Scientist: The target is an HPt domain-containing protein from an unclassified Pseudomonas: MSTSKPLANDALEAHASGFDVDNLRYLTLGDPQLVERLLRELALSNSEDLKALRALGPAPARDALRSLAHRIKGGAKMLKARGVVQRCEALEQACIGDAGIEQLQALANDLELSLQTLDGQLVQRVSATARSS

The starting minibinder is: NKVLEEIKKGAPKYGEKAEEIVKRFEKFAEESKKEDPNFGEEEEETFISYLQVVLEEIYKEMLQ

In silico complex, binder last:
Amino acid sequence: MSTSKPLANDALEAHASGFDVDNLRYLTLGDPQLVERLLRELALSNSEDLKALRALGPAPARDALRSLAHRIKGGAKMLKARGVVQRCEALEQACIGDAGIEQLQALANDLELSLQTLDGQLVQRVSATARSS
Amino acid sequence: NKVLEEIKKGAPKYGEKAEEIVKRFEKFAEESKKEDPNFGEEEEETFISYLQVVLEEIYKEMLQ
């Protein structure tokens, strides 16, 4: 089947971010209550970071943007959200370098999309993890 | 890191589970530092805040 299905999936995954709770299980010795508590905190922090990123506006101070990227990257690493981590790293490098405002804005918008996607995924997973079997 | 050292000093009071969790968080942070030359205090503070959340939950379980 040579329809554009594989190409469409590639384009979607260029913007998508996934995550993995196995690292949270490792960090908490597999205790479901600890996994749930940690996942809830990560979901709340991700939502807060998304709001903070939006609040920086179209001409963010480079130090503020770099600092926020550091915080976002920490949570994303715990979730193994590689798409978010990579976008944080790209943004951080641009802030350290001589990137112009248009490039910084494009990278921040890309990160914002990834965080919004991750937020939806975390909300769904928190509901599933919170339920006792 | 002063907060982390305080956590490590206190972790034995919560038992072997807490001690192992602190070790795993430390190992994870160290691996992150190796992977990322831009690893900084803000990222480390983020890991520590999540560690504190987990330890708080363990403490609640001990009080039951």

All structures and binding effects here are computed, not measured.

What happens when the binder changes A to S at position 11 and T to I at position 46?

Colleague: Predicted affinity is essentially unchanged, so the starting design remains the parent sequence. Loop position 11 has no lasting target contact either way. In helix 3, I46 adds packing on target R71 to that on G74, but binder S32 and E42 lose hydrogen bonds.

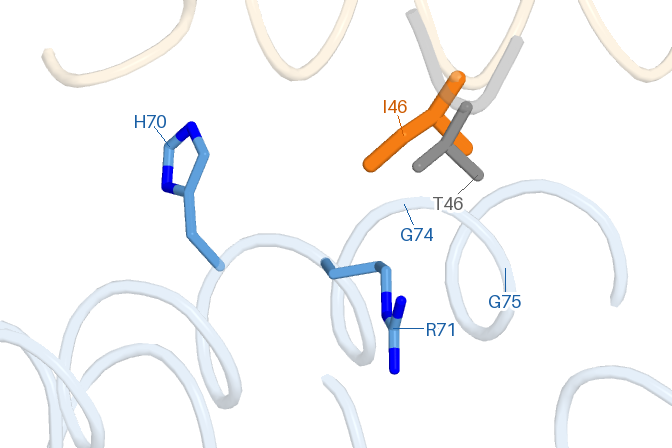
T to I at position 46, with the old side chain gray, the new one orange, and target R71 and G74 blue. These views use one predicted model apiece and draw its polar contacts as dashes; the discussion ignores those that don't recur across predictions.

Scientist: What about K to Q at position 17 and F to M at position 47?

Colleague: The predicted effect is neutral, and neither is kept. In helix 2, Q17 replaces a salt bridge to target D31 with a hydrogen bond. M47 only grazes target M78, whereas phenylalanine rests against G74, K77 and M78. The contacts don't explain why these losses are tolerated.

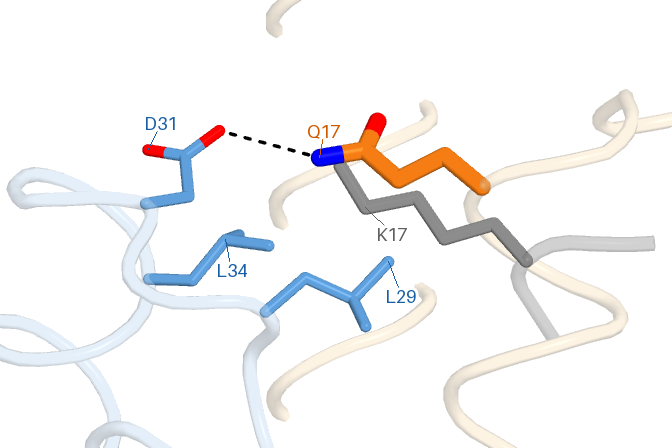
K to Q at position 17, beside target L29 and D31.

Scientist: And I to F at position 21, R to A at 24, and E to R at 43?

Colleague: Predicted affinity decreases sharply, so the parent sequence stays. This candidate cannot be placed reliably, leaving its contacts unknown. Alanine cannot make R24's hydrogen bond to the target Y26 backbone, and R43 reverses a charge paired with target K77. Either could matter, as could extra bulk beside target T28 and L29.

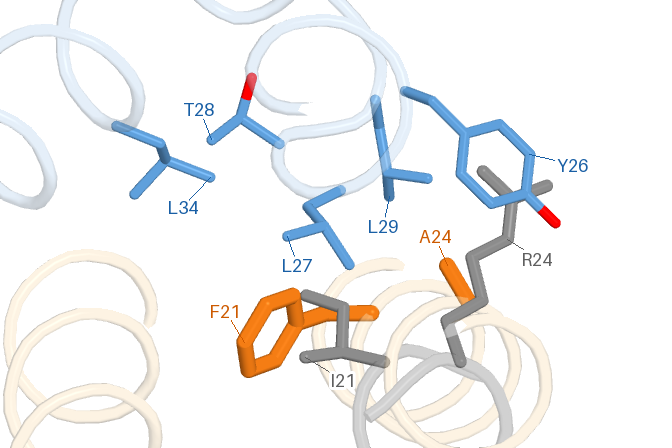
I to F at position 21 and R to A at 24, near target Y26 through L29.

Scientist: Suppose we change R to L at position 24, F to L at 25, and E to G at 61?

Colleague: That is predicted to weaken binding greatly and is dropped. Both leucines retain their positions' packing partners, but the hydrogen bond to target Y26 disappears, and binder V54 leaves target T28. Glycine might also loosen the end of helix 3.

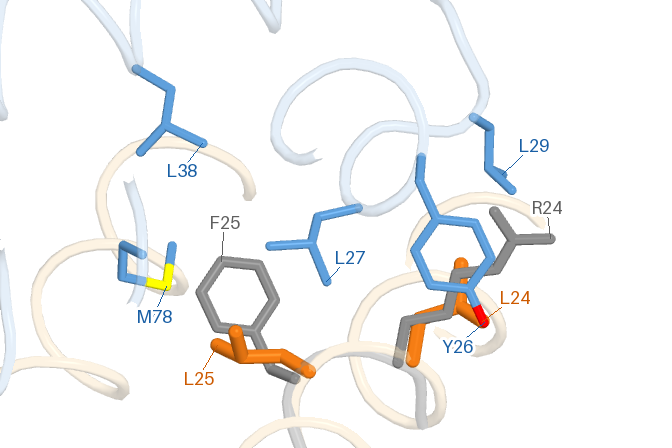
R to L at position 24 and F to L at 25, with target Y26, L27 and M78.

Scientist: How about F to I at position 25, Y to A at 50, and E to H at 61?

Colleague: Predicted affinity hardly moves, and the parent sequence stands. Of tyrosine's target partners, A50 keeps only M78, losing L38, E41, L42 and a hydrogen bond to S45. I25 loses target M78. New links may compensate: H61 hydrogen-bonds to target Q33, and binder E43 pairs with target K73.

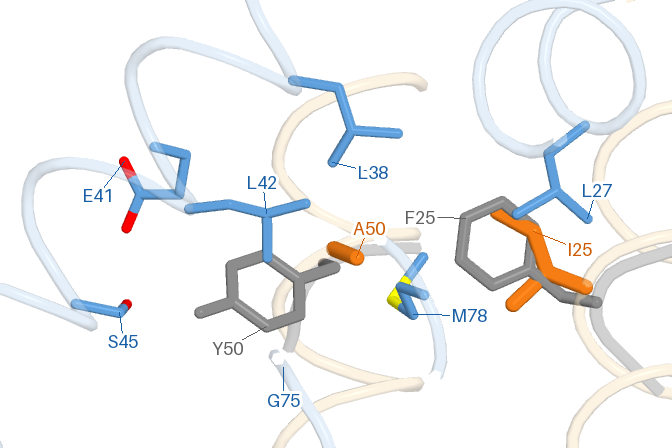
Y to A at position 50 and F to I at 25, among target L27, L38, S45 and M78.

Scientist: What comes of E to S at position 43, F to Y at 47, and I to V at 58?

Colleague: They are predicted to strengthen binding, and this becomes the parent sequence. S43 trades a salt bridge with target K77 for a hydrogen bond to H70, while binder E42 gains a salt bridge to target R66. Y47 still covers target G74 and M78, and V58 still meets target L34. The rearranged polar contacts may help, but no mutation can be credited alone.

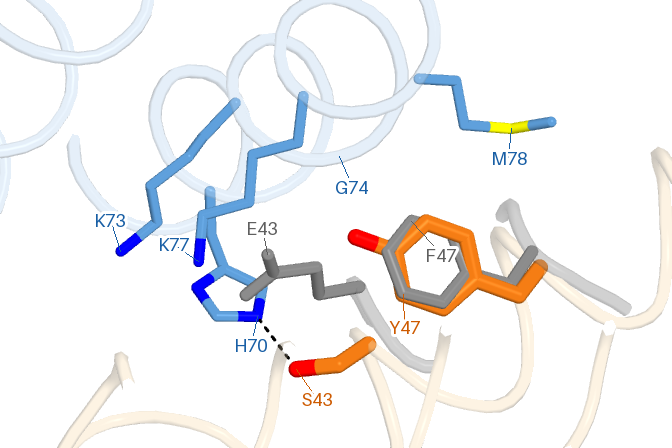
F to Y at position 47 and E to S at 43, with target H70, G74, K77 and M78.

Scientist: And K to M at position 27 with E to A at 61?

Colleague: There is little predicted effect, so neither carries forward. Either side chain at 27 only brushes target Y26. A61 removes a negative charge near target D31, and binder E57 pairs with target R37, without evident benefit.

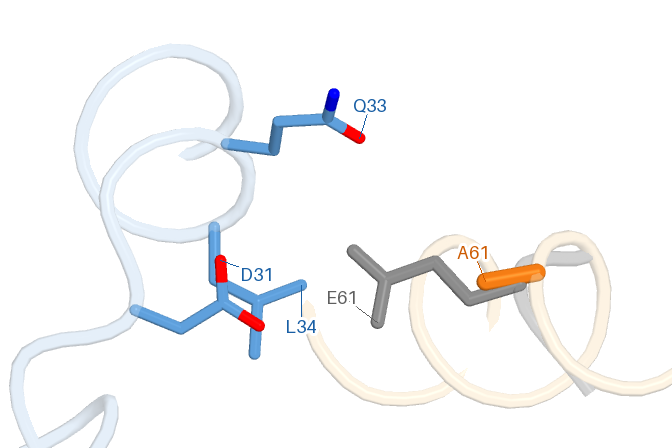
E to A at position 61, near target D31, Q33 and L34.

Scientist: What about T to L at position 46, Y to F at 47, and V to I at 58?

Colleague: Predicted affinity stays level, and the parent sequence is retained. The longer L46 reaches target R71 as well as G74, while F47 and I58 keep the same partners. Binder I21 and F28 regain packing, but S32 loses its hydrogen bond to target K77.

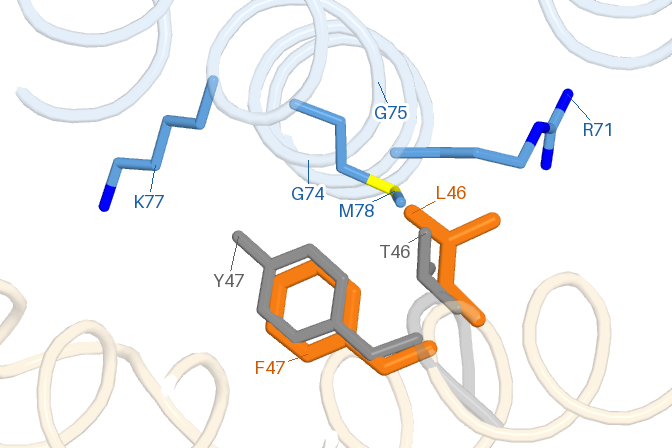
Y to F at position 47 and T to L at 46, beside target R71, G74 and M78.

Scientist: Take K to E at position 27, Y to F at 50, and V to I at 53. What happens?

Colleague: Binding is predicted to stay much the same, so none is adopted. F50 preserves the ring's packing without hydrogen-bonding to target S45, suggesting the hydroxyl is dispensable here. E27 gains a hydrogen bond to target Y26, and I53 remains against target R37 and E41.

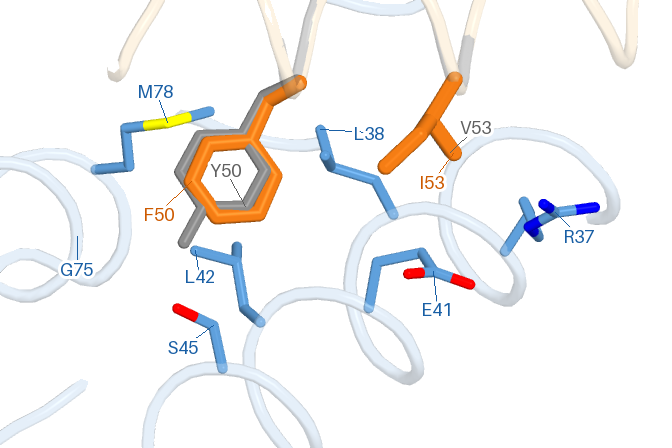
Y to F at position 50 and V to I at 53, with target R37, E41 and S45.

Scientist: How do E to T at position 42, V to W at 54, and E to S at 57 fare?

Colleague: The predicted effect is strongly negative, and they are discarded. T42 loses the salt bridge to target R66 and the hydrogen bond to S67. S57 hydrogen-bonds to target R37 but no longer reaches L34. W54 still touches target T28 and L38, though its bulk may displace the helix, since binder Y50 and V53 lose some packing.

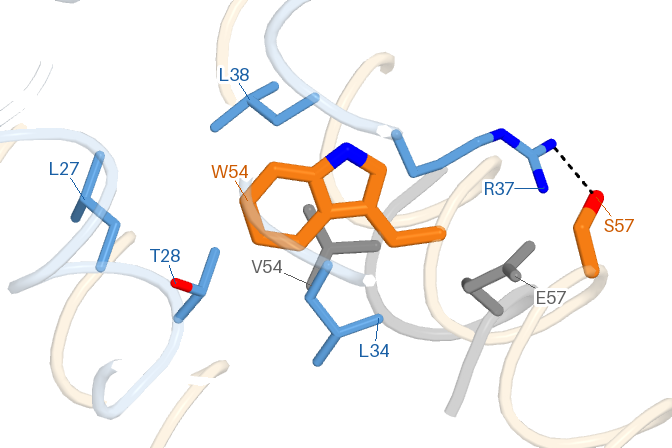
V to W at position 54 and E to S at 57, among target T28, L34, R37 and L38.

Scientist: And S to D at position 32 with T to L at 46?

Colleague: Predicted affinity increases, making this the parent sequence. In helix 2, D32 replaces serine's hydrogen bond with a salt bridge and packing against the positive target K77. L46 again adds target R71. That leucine also appears in a neutral candidate, which hints at a role for D32, but the accompanying mutations differ.

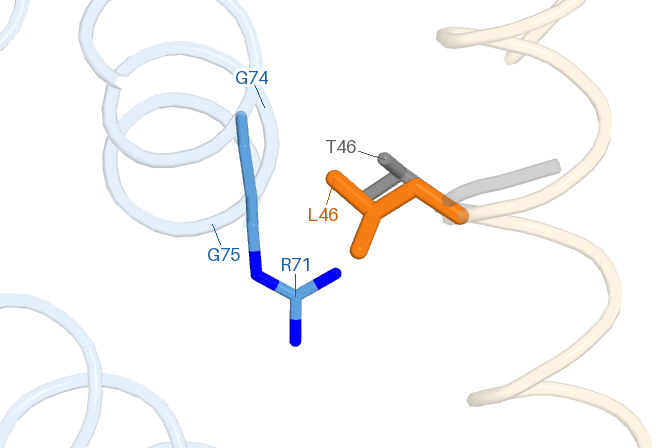
T to L at position 46, beside target R71, G74 and G75.

Scientist: What about D to W at position 36, E to H at 42, and S to Q at 43?

Colleague: This candidate is predicted to weaken binding substantially and is set aside. In the loop, W36 lies against target K77 and E89 but forfeits salt bridges to K73 and K77. H42 loses the one to target R66. Q43 hydrogen-bonds to the target H70 backbone, apparently too little to replace those charge pairs.

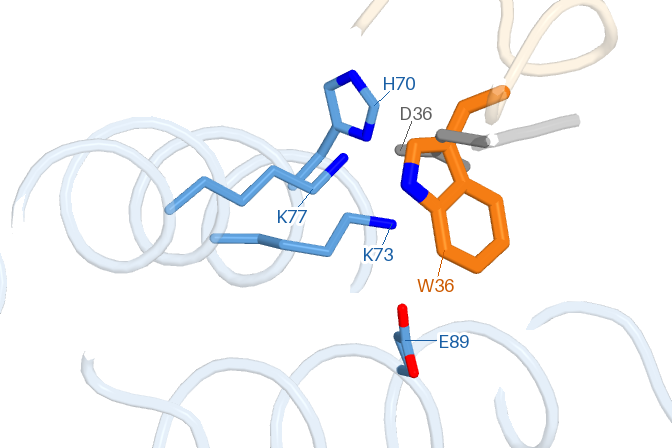
D to W at position 36, near target K73, K77 and E89.

Scientist: What do D to Y at position 32 and E to K at 61 do?

Colleague: Predicted affinity decreases, so the parent sequence holds. K61 turns a likely repulsion from target D31 into a salt bridge. However, binder positions 32 and 36 both lose salt bridges to target K77, which pairs with binder E35 instead. That disruption may outweigh the gain.

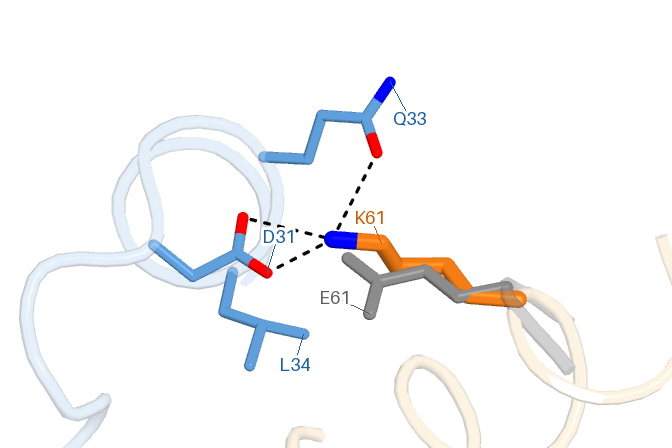
E to K at position 61, with target D31, Q33 and L34.

Scientist: And E to Q at position 42 with E to R at 57?

Colleague: The predicted effect is negative, and neither is kept. Uncharged Q42 hydrogen-bonds to target S67 instead of pairing with R66. R57 keeps its hydrogen bond to target Q33 but leaves R37. Both mutations remove an acid near a target arginine, a plausible cost.

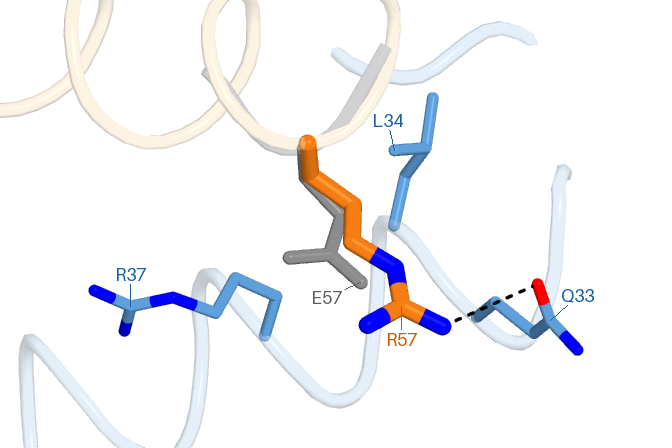
E to R at position 57, beside target Q33, L34 and R37.

Scientist: How about S to D at position 43, L to S at 46, and Y to F at 47?

Colleague: Together they are predicted to weaken binding and are not retained. D43 still hydrogen-bonds to target H70, but S46 and F47 make no stable contact, and binder E42 loses target R66. Since F47 packs well in other candidates, its detachment probably depends on the neighboring mutations.

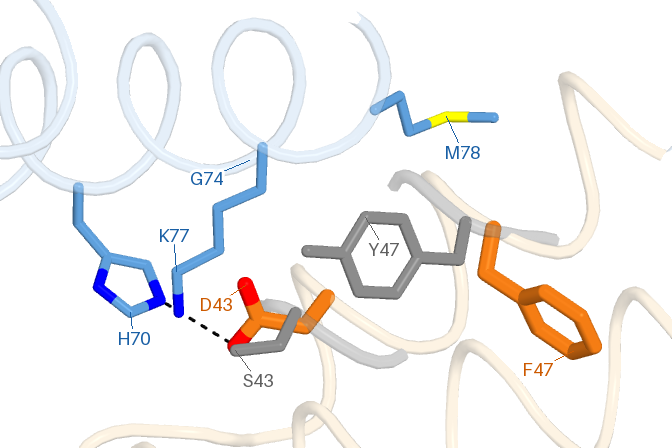
Y to F at position 47 and S to D at 43, with target H70, G74 and M78.

Scientist: What follows from E to P at position 42, S to I at 43, and Y to K at 47?

Colleague: Predicted affinity decreases steeply, leaving the parent sequence in place. P42 and I43 give up the links to target R66 and H70, and K47 merely skims target M78. Lysine's charge probably suits that nonpolar patch poorly, and proline may alter the start of helix 3.

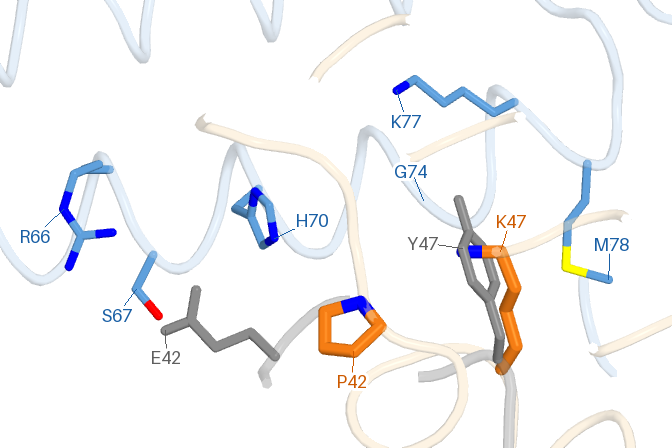
Y to K at position 47 and E to P at 42, near target R66, H70, G74 and M78.

Scientist: Which candidate is best overall?

Colleague: The one combining S to D at position 32, E to S at 43, T to L at 46, F to Y at 47, and I to V at 58. Its predicted affinity is far above the starting design's, and its interface is modelled with confidence.

Its sequence is: NKVLEEIKKGAPKYGEKAEEIVKRFEKFAEEDKKEDPNFGEESEELYISYLQVVLEEVYKEMLQ

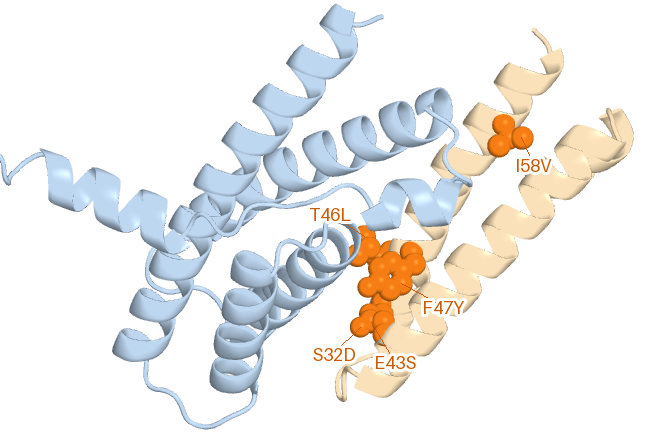
The whole final complex, with the target pale blue, the binder pale orange, and side chains that differ from the start as orange spheres.

Scientist: So what does this target want from a binder?

Colleague: The predictions favor acids facing its basic residues: binder D32 and D36 at target K77, D36 also at K73, E42 at target R66, and E57 beside target R37. They also favor a small polar S43 at target H70, with leucine at 46 and an aromatic ring at 47 covering target G74, whose lack of a side chain leaves room. Binder R24 hydrogen-bonds to the target Y26 backbone, while binder F25, F28, V54 and V58 supply nonpolar packing across target L27, M78, L38 and L34.

Binder positions 27 and 50 appear more tolerant. The predictions disfavor candidates that replace R24, D36, E42 or E57, or introduce Y32, S46, K47 or W54, although each of those lessons comes from mutations made in combination.